Nanobody mutations against a lipocalin-like protein

The target is a lipocalin-like domain-containing protein, possibly just one domain of it: MKKRITLLSLLFLVATTIISCKKDTTSLKARMMGKWMISKIETTGYTAAETLNDPTKLNGTVTYGSTADYIDFKSNNDDQVELSLKGNRTIGTYTITYEDQFTMDLNDGLNYAAVNSITTTQFQFTSTINNRIKKVYYLTK

Its binding site runs from a short helix through a loop into a strand, and includes a second loop nearby. The binder is a nanobody, which starts as: QLQLVESGGGLVQAGGSMRLSCAASRNIIFYIVGWHRQAPGKQRELVAKILGDLTVYADSVKGRFTISRDNTKNTVYLQMNSLKVEDTAVYYCAAYSFSENKYYWGQGTQVTVSS

In silico complex, binder last:
């Protein structure tokens, strides 16, 4: 008698918890859309020659955080992404490929991105370029 | 227009030290600032560059040269230690503008390392 009541109470608590836990069914696209401020980007994988020959190629953490530092995932017909780093603005496209993955076609090449975390105010993802360059974007709203 | 003025060059004996300064006419926080050098008969080469706290060095100067900045003075420094005769060159300060996709250059300062 007590075991059956306790088991039913535990099952009811588990079921209530599952029903009360609101899973986010919003698509990745809907959650990531819009303008995000860039706080920092962590980069690895450039060769020494690349970092010496191209002023924009740096390994390590570059801090941003001005109004000139943003990424904007637009929901127009072409799914454009606008990237502005220290006022240098580029336009590309993005494509959702999985629940937590997307691509960006930017001026540094095709980026294969995986979401590390996303909330309404924070978004972190890791982008891979040429199977060797990795960029971790830290975004805020 | 961004203007860059180098100072601190001159004659130094091998094994000695020298500090170069690059004074900018405005805030340099949004620029990659670096030192390049050109020895007689050679092409200009990057020596070191800085953006924020991030630095990059040519292999030939690692461990001997240090790039740094003072944002309150809009100035970038190159501390050169354990100087060698092959470090003899004209040293140029350069700033890369992301928004303009171009370099601004100083006029250069001569560094001569004697044996």
């Amino acid at each position: 008698m007590k075991k059956r009541i306790t088991l039913l109470s535990l099952l009811f608590l588990v079921a209530t918890t599952i029903i009360s836990c609101k899973k986010d069914t919003t698509s990745l696209k809907a959650r990531m859309m819009g303008k995000w401020m860039i706080s920092k980007i962590e980069t690895t994988g450039y060769t020494a020659a690349e970092t010496l020959n191209d002023p924009t190629k740096l390994n390590g953490t570059v801090t941003y955080g001005s109004t000139a530092d943003y990424i904007d995932f637009k929901s127009n017909n072409d799914d454009q992404v606008e990237l502005s780093l220290k006022g240098n603005r580029t336009i590309g496209t993005y494509t959702i490929t999985y629940e937590d993955q997307f691509t960006m076609d930017l001026n540094d090449g095709l980026n294969y991105a995986a979401v590390n975390s996303i909330t309404t105010t924070q978004f972190q993802f890791t982008s891979t370029i040429n199977n060797r360059i990795k960029k971790v974007y830290y975004l805020t709203k | 227009q961004l203007q860059l003025v180098e100072s601190g060059g001159g004659l130094v004996q091998a094994g000695g030290s020298m500090r170069l300064s690059c004074a900018a006419s405005r805030n340099i926080i949004f620029y990659i600032v670096g030192w390049h050098r050109q020895a007689p008969g050679k092409q200009r080469e990057l020596v070191a560059k800085i953006l924020g706290d991030l630095t990059v060095y040519a292999d030939s100067v690692k461990g001997r040269f240090t790039i740094s900045r003072d944002n309150t003075k809009n100035t970038v420094y190159l501390q050169m230690n354990s100087l060698k005769v092959e470090d003899t060159a004209v040293y140029y300060c350069a700033a890369y503008s992301f928004s303009e996709n171009k370099y601004y250059w100083g006029q250069g300062t001569q560094v001569t390392v004697s044996s």

Every structure and every effect on binding here is computed, not measured. Numbering is sequential along each chain and follows no antibody scheme. Each trial mutates the current lead, meaning the best binder so far, initially the starting design.

Problem 1. Classify the predicted effect of Y103→E, in CDR3, on affinity: enhancing, neutral, or detrimental?

Solution. Detrimental. Binder Y103 rests against target P55, and with glutamate no reliable complex is predicted. Aromatic rings pack well against proline, and a carboxylate is probably a poor substitute. The starting design stays.

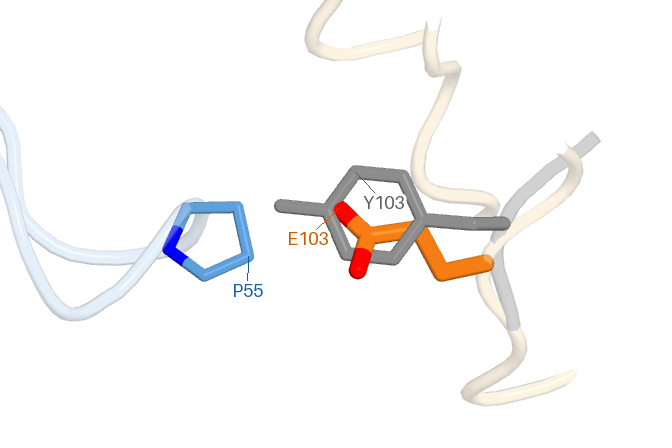
Y103→E beside target P55, with the old side chain gray, the new one orange and the target blue. These views use one predicted model apiece and draw its polar contacts as dashes; some don't hold up in repeat predictions, and the text doesn't count them.

Problem 2. What's the predicted binding outcome of G52→D, in CDR2?

Solution. A large improvement. The glycine has no steady partner, whereas aspartate hydrogen-bonds to the backbone of target T63. Anchoring to this strand apparently outweighs the loss of packing between binder L54 and target L58. This variant becomes the current lead.

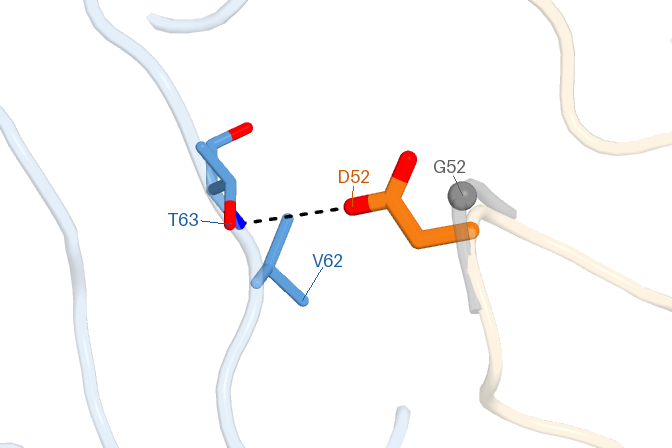
G52→D beside target V62 and T63.

Problem 3. Do I32→T in CDR1 and D52→H in CDR2 make this a better binder in the prediction?

Solution. No, a much worse one, with no dependable placement on the target. In the current lead, I32 grazes target P55, T56 and L58, while D52 bonds to target T63. Histidine may fail to replace that bond, but either mutation could be responsible. Both are dropped.

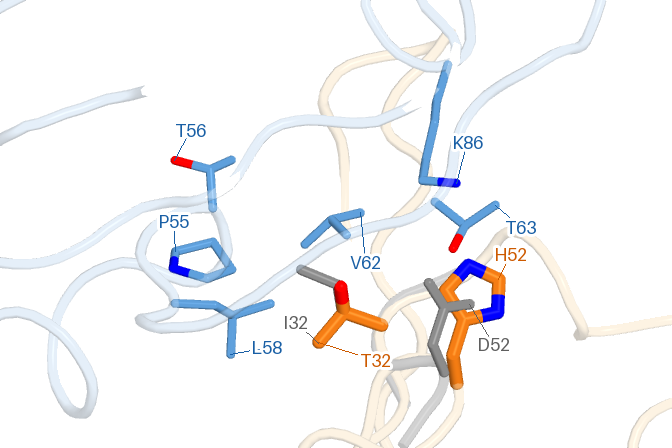
D52→H and I32→T, overlaid on the earlier pose, with target P55, T56, L58, V62, T63 and K86.

Problem 4. Classify the predicted effect on affinity of L54→Y in CDR2 with S99→N in CDR3: enhancing, neutral, or detrimental?

Solution. Strongly detrimental. Binder L54 and S99 lie against target G60 and G87, respectively, and the variant's binding mode is uncertain. Close packing against glycine may leave little room for larger side chains, though the two effects cannot be separated. Neither mutation is kept.

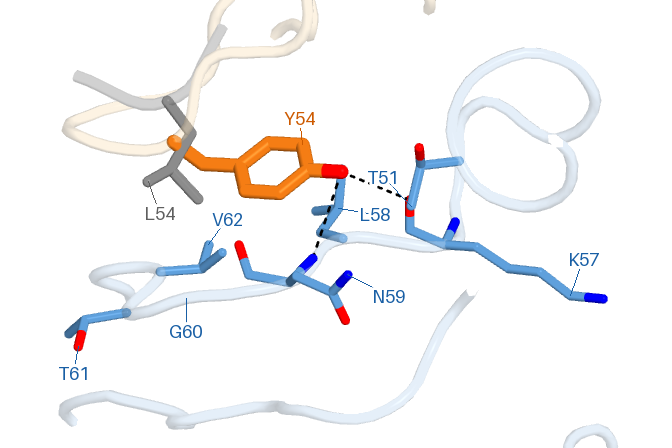
L54→Y with target T51 and the stretch from K57 to V62.

Problem 5. What's the computed binding outcome of L54→M alone?

Solution. A large reduction. Leucine sits against target G60, while methionine spreads along the target from L58 to V62. The wider contact does not explain the loss, and shows that touching more residues is no guarantee of a gain. Leucine stays.

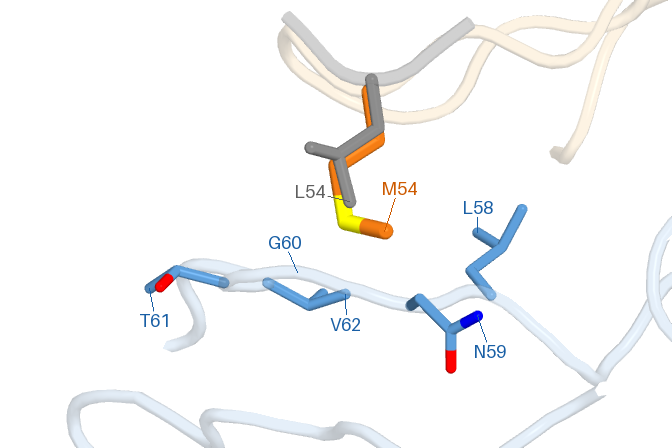
L54→M with target L58, N59, G60, T61 and V62.

Problem 6. Is Y57→F, in CDR2, predicted to make this a better binder?

Solution. No, it's about the same. Either ring only brushes target L52, so the tyrosine hydroxyl seems to add little at the interface. The current lead keeps Y57.

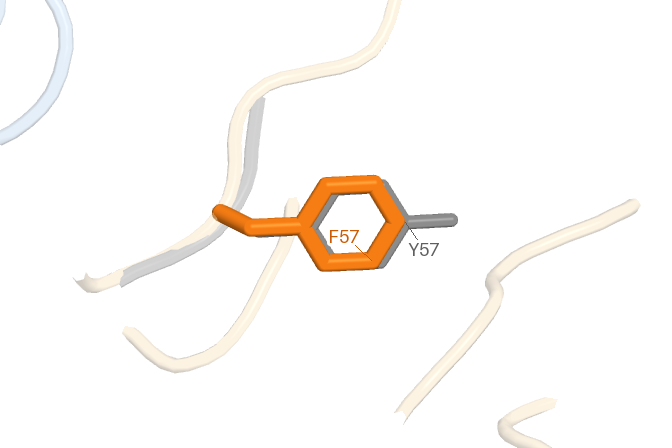
Y57→F, with no target residue near enough to draw.

Problem 7. Classify the modelled effect of F98→Y, in CDR3, on affinity: enhancing, neutral, or detrimental?

Solution. Neutral. Both residues pack against target T56 and K86 and make a backbone hydrogen bond to target N88. Binder K49 gains a bond to the backbone of target P55, and binder L54 reaches target T61, without clear benefit. The shared ring probably does the packing, and F98 stays.

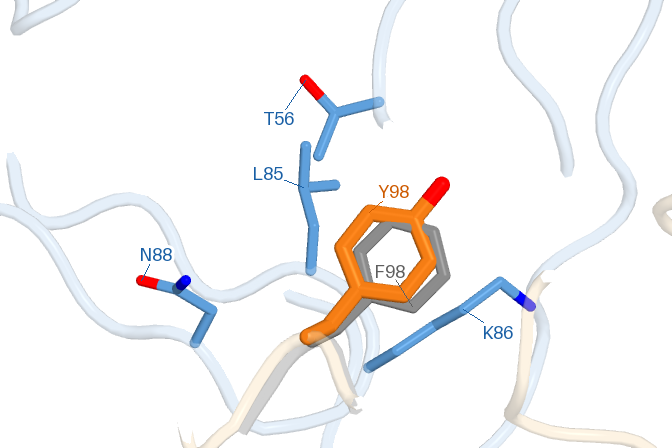
F98→Y among target T56, L85, K86 and N88.

Problem 8. What's the predicted binding outcome of Y103→K, in CDR3?

Solution. A large reduction. Tyrosine lies against target P55, which lysine hardly reaches. Since side chains of either charge do worse here, the likely cause is the loss of the ring's broad face against proline. Y103 is retained.

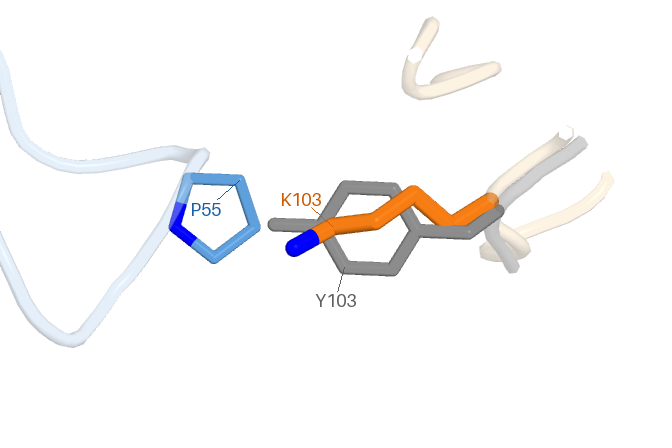
Y103→K beside target P55.

Problem 9. Are Y96→V and S99→Y, both in CDR3, expected to make this a better binder?

Solution. No, a much worse one, and its complex cannot be modelled with confidence. Binder Y96 normally covers target P55 and T56, and binder S99 meets target G87. Valine may be too short, the new tyrosine too bulky, or both. The pair is discarded.

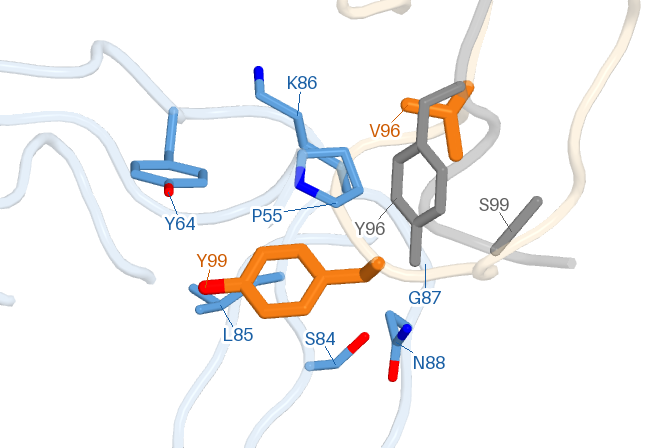
S99→Y and Y96→V, overlaid on the earlier pose, with target P55, Y64 and S84 through N88.

Problem 10. Classify the predicted effect of F30→D, in CDR1, on affinity: enhancing, neutral, or detrimental?

Solution. Strongly enhancing. Phenylalanine only skims target K86, whereas aspartate forms a salt bridge with it. Binder K49 also gains a hydrogen bond to the backbone of target P55. Trading an underused hydrophobic ring for a complementary charge plausibly explains the gain. D30 joins D52 in the current lead.

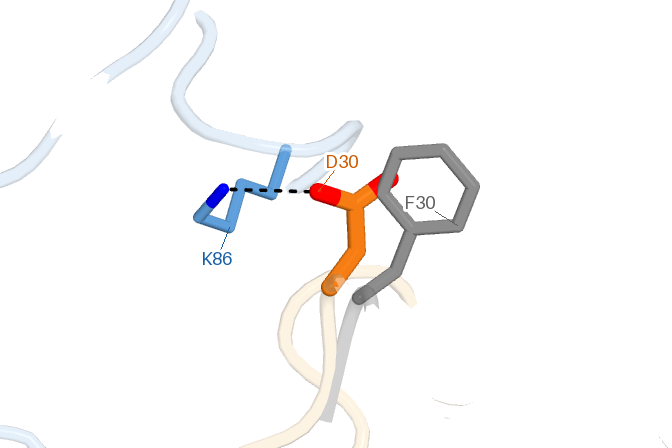
F30→D beside target K86.

Problem 11. What's the computed binding outcome of D30→N in CDR1 with V56→Y in CDR2?

Solution. A large reduction. The salt bridge to target K86 becomes a hydrogen bond from an uncharged amide. Valine packs against target T51 and L52, while tyrosine keeps T51, exchanges L52 for target L58 and bonds to the backbone of target N59. Binder I32 settles against target P55 and L58, but binder K49 loses its packing with L58 and its bonds to the backbone of target P55 and K57. Lost charge, crowding by the larger ring, or both may be responsible. Neither mutation is kept.

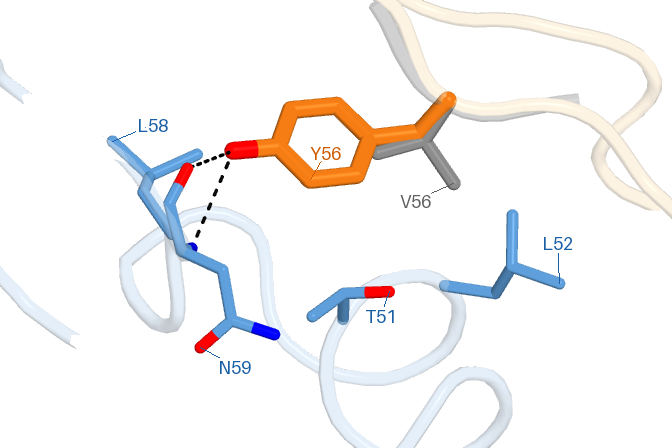
V56→Y among target T51, L52, L58 and N59.

Problem 12. Is S99→A, in CDR3, predicted to make this a better binder?

Solution. No, it's essentially no different. Alanine fits against target G87 as serine does, suggesting that small size matters more than the hydroxyl. S99 stays.

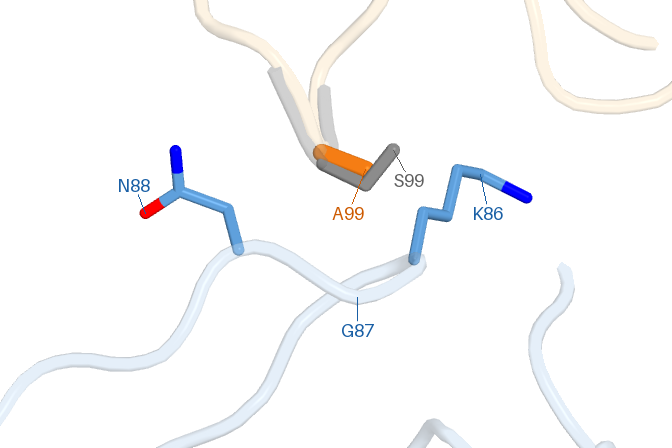
S99→A beside target K86, G87 and N88.

Problem 13. Classify the modelled effect of A58→H, in CDR2, on affinity: enhancing, neutral, or detrimental?

Solution. Neutral. Both side chains make only glancing contact with target L52, so this position probably lies at the rim with room to spare. The current lead keeps A58.

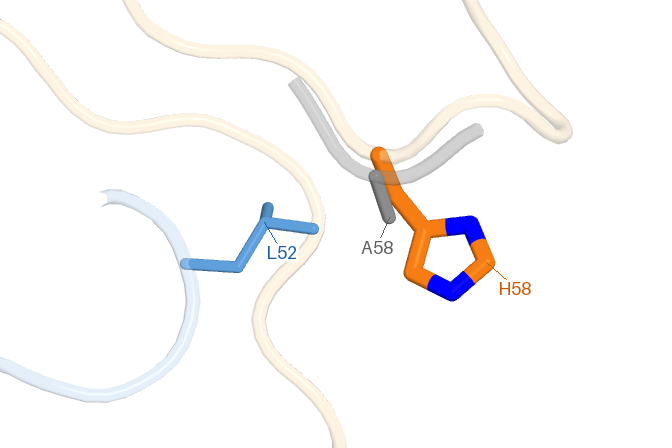
A58→H near target L52.

Problem 14. What's the predicted binding outcome of I32→V in CDR1 with N101→S in CDR3?

Solution. An improvement. Asparagine scarcely meets target N88, while the shorter serine hydrogen-bonds to it. Valine keeps isoleucine's light contact with target P55 and L58, but not T56. Binder L54 regains its packing against target L58, and binder K49 loses its bond to the backbone of target P55. The serine's bond is a plausible contributor, but neither mutation is tested alone. Both enter the current lead.

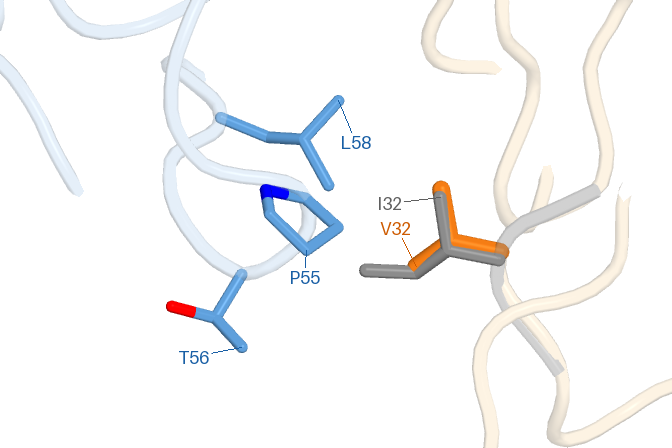
I32→V near target P55, T56 and L58.

Problem 15. Is Y96→E, in CDR3, expected to make this a better binder?

Solution. No, a much worse one. The tyrosine covers target P55 and T56, and glutamate yields no trustworthy arrangement of the complex. It likely removes packing surface and introduces an unpaired charge. Y96 stays.

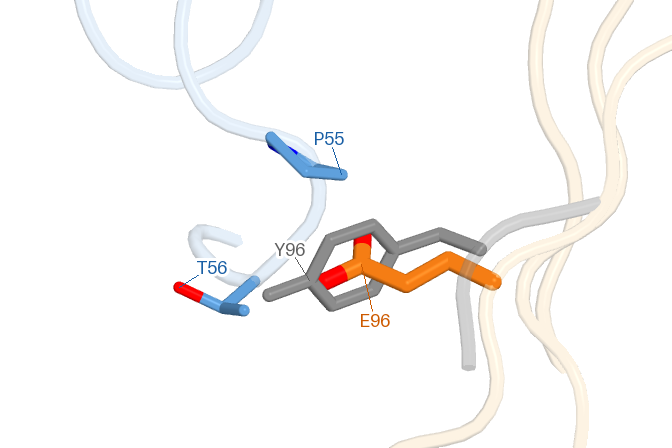
Y96→E, overlaid on the earlier pose, with target P55 and T56.

Problem 16. Classify the predicted effect on affinity of F98→Y, now alongside binder D30, V32 and S101: enhancing, neutral, or detrimental?

Solution. Neutral again. The packing against target T56 and K86 and the backbone bond to target N88 persist, and binder V32 now rests on target P55. The extra hydroxyl appears tolerated but unhelpful in both backgrounds, and F98 remains.

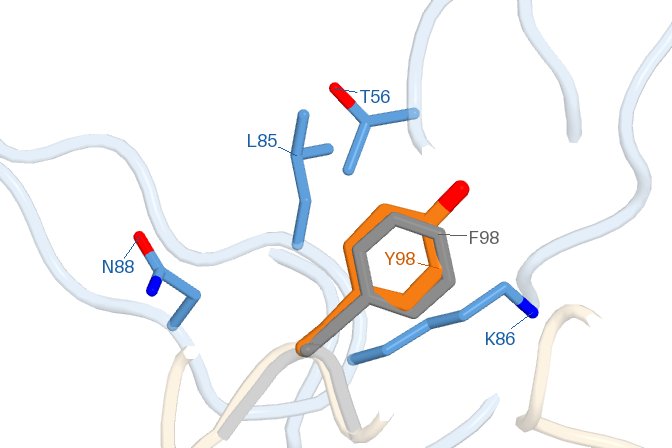
F98→Y with target T56, L85, K86 and N88.

Problem 17. What's the computed binding outcome of Y96→W, in CDR3?

Solution. No meaningful shift. Tryptophan covers target P55 and T56 as tyrosine does. Set beside the losses with glutamate and with the pair containing valine, this suggests that a broad aromatic face is what counts. Y96 is kept.

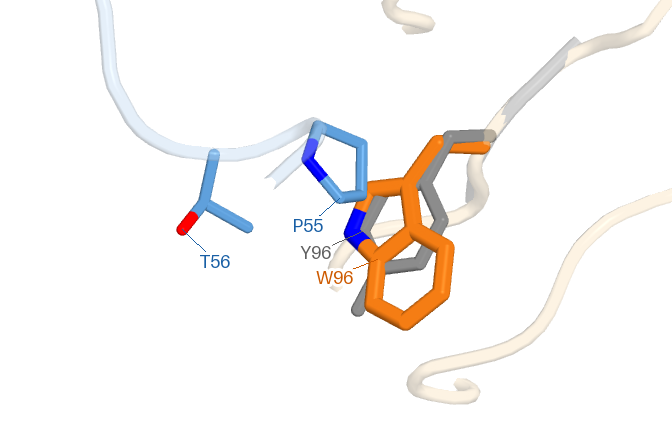
Y96→W beside target P55 and T56.

The best design overall carries F30→D, I32→V, G52→D and N101→S. Its interface is modelled with confidence, and it is predicted to bind far better than the start: QLQLVESGGGLVQAGGSMRLSCAASRNIIDYVVGWHRQAPGKQRELVAKILDDLTVYADSVKGRFTISRDNTKNTVYLQMNSLKVEDTAVYYCAAYSFSESKYYWGQGTQVTVSS

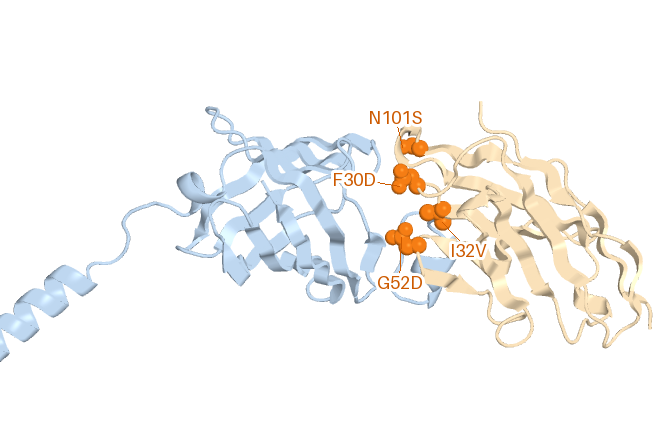
The whole final complex, with the target pale blue, the binder pale orange and the side chains that differ from the start as orange spheres.

Against this target, the predictions favor aromatic packing supported by well-placed polar groups. Binder positions 96 and 103 call for rings against target P55, with tyrosine or tryptophan serving at 96. At binder 98, phenylalanine or tyrosine suits target T56 and K86. The largest predicted gains come from aspartate at binder 30, pairing with target K86, and at binder 52, bonding to the backbone of target T63. Binder V32 and S101 are favored as a pair.

The predictions also favor keeping binder L54 and V56, and a small residue at binder 99, although V56 and the larger residues at 99 are tested only in double mutations. Binder K49 bonds to the target backbone, and binder L46 and L51 add hydrophobic packing, but none of these is varied. Binder positions 57 and 58 tolerate the changes tried. The things to avoid are charged side chains in place of the rings at 96 and 103, methionine at 54, and probably extra bulk against the target's loop glycines or the loss of either aspartate.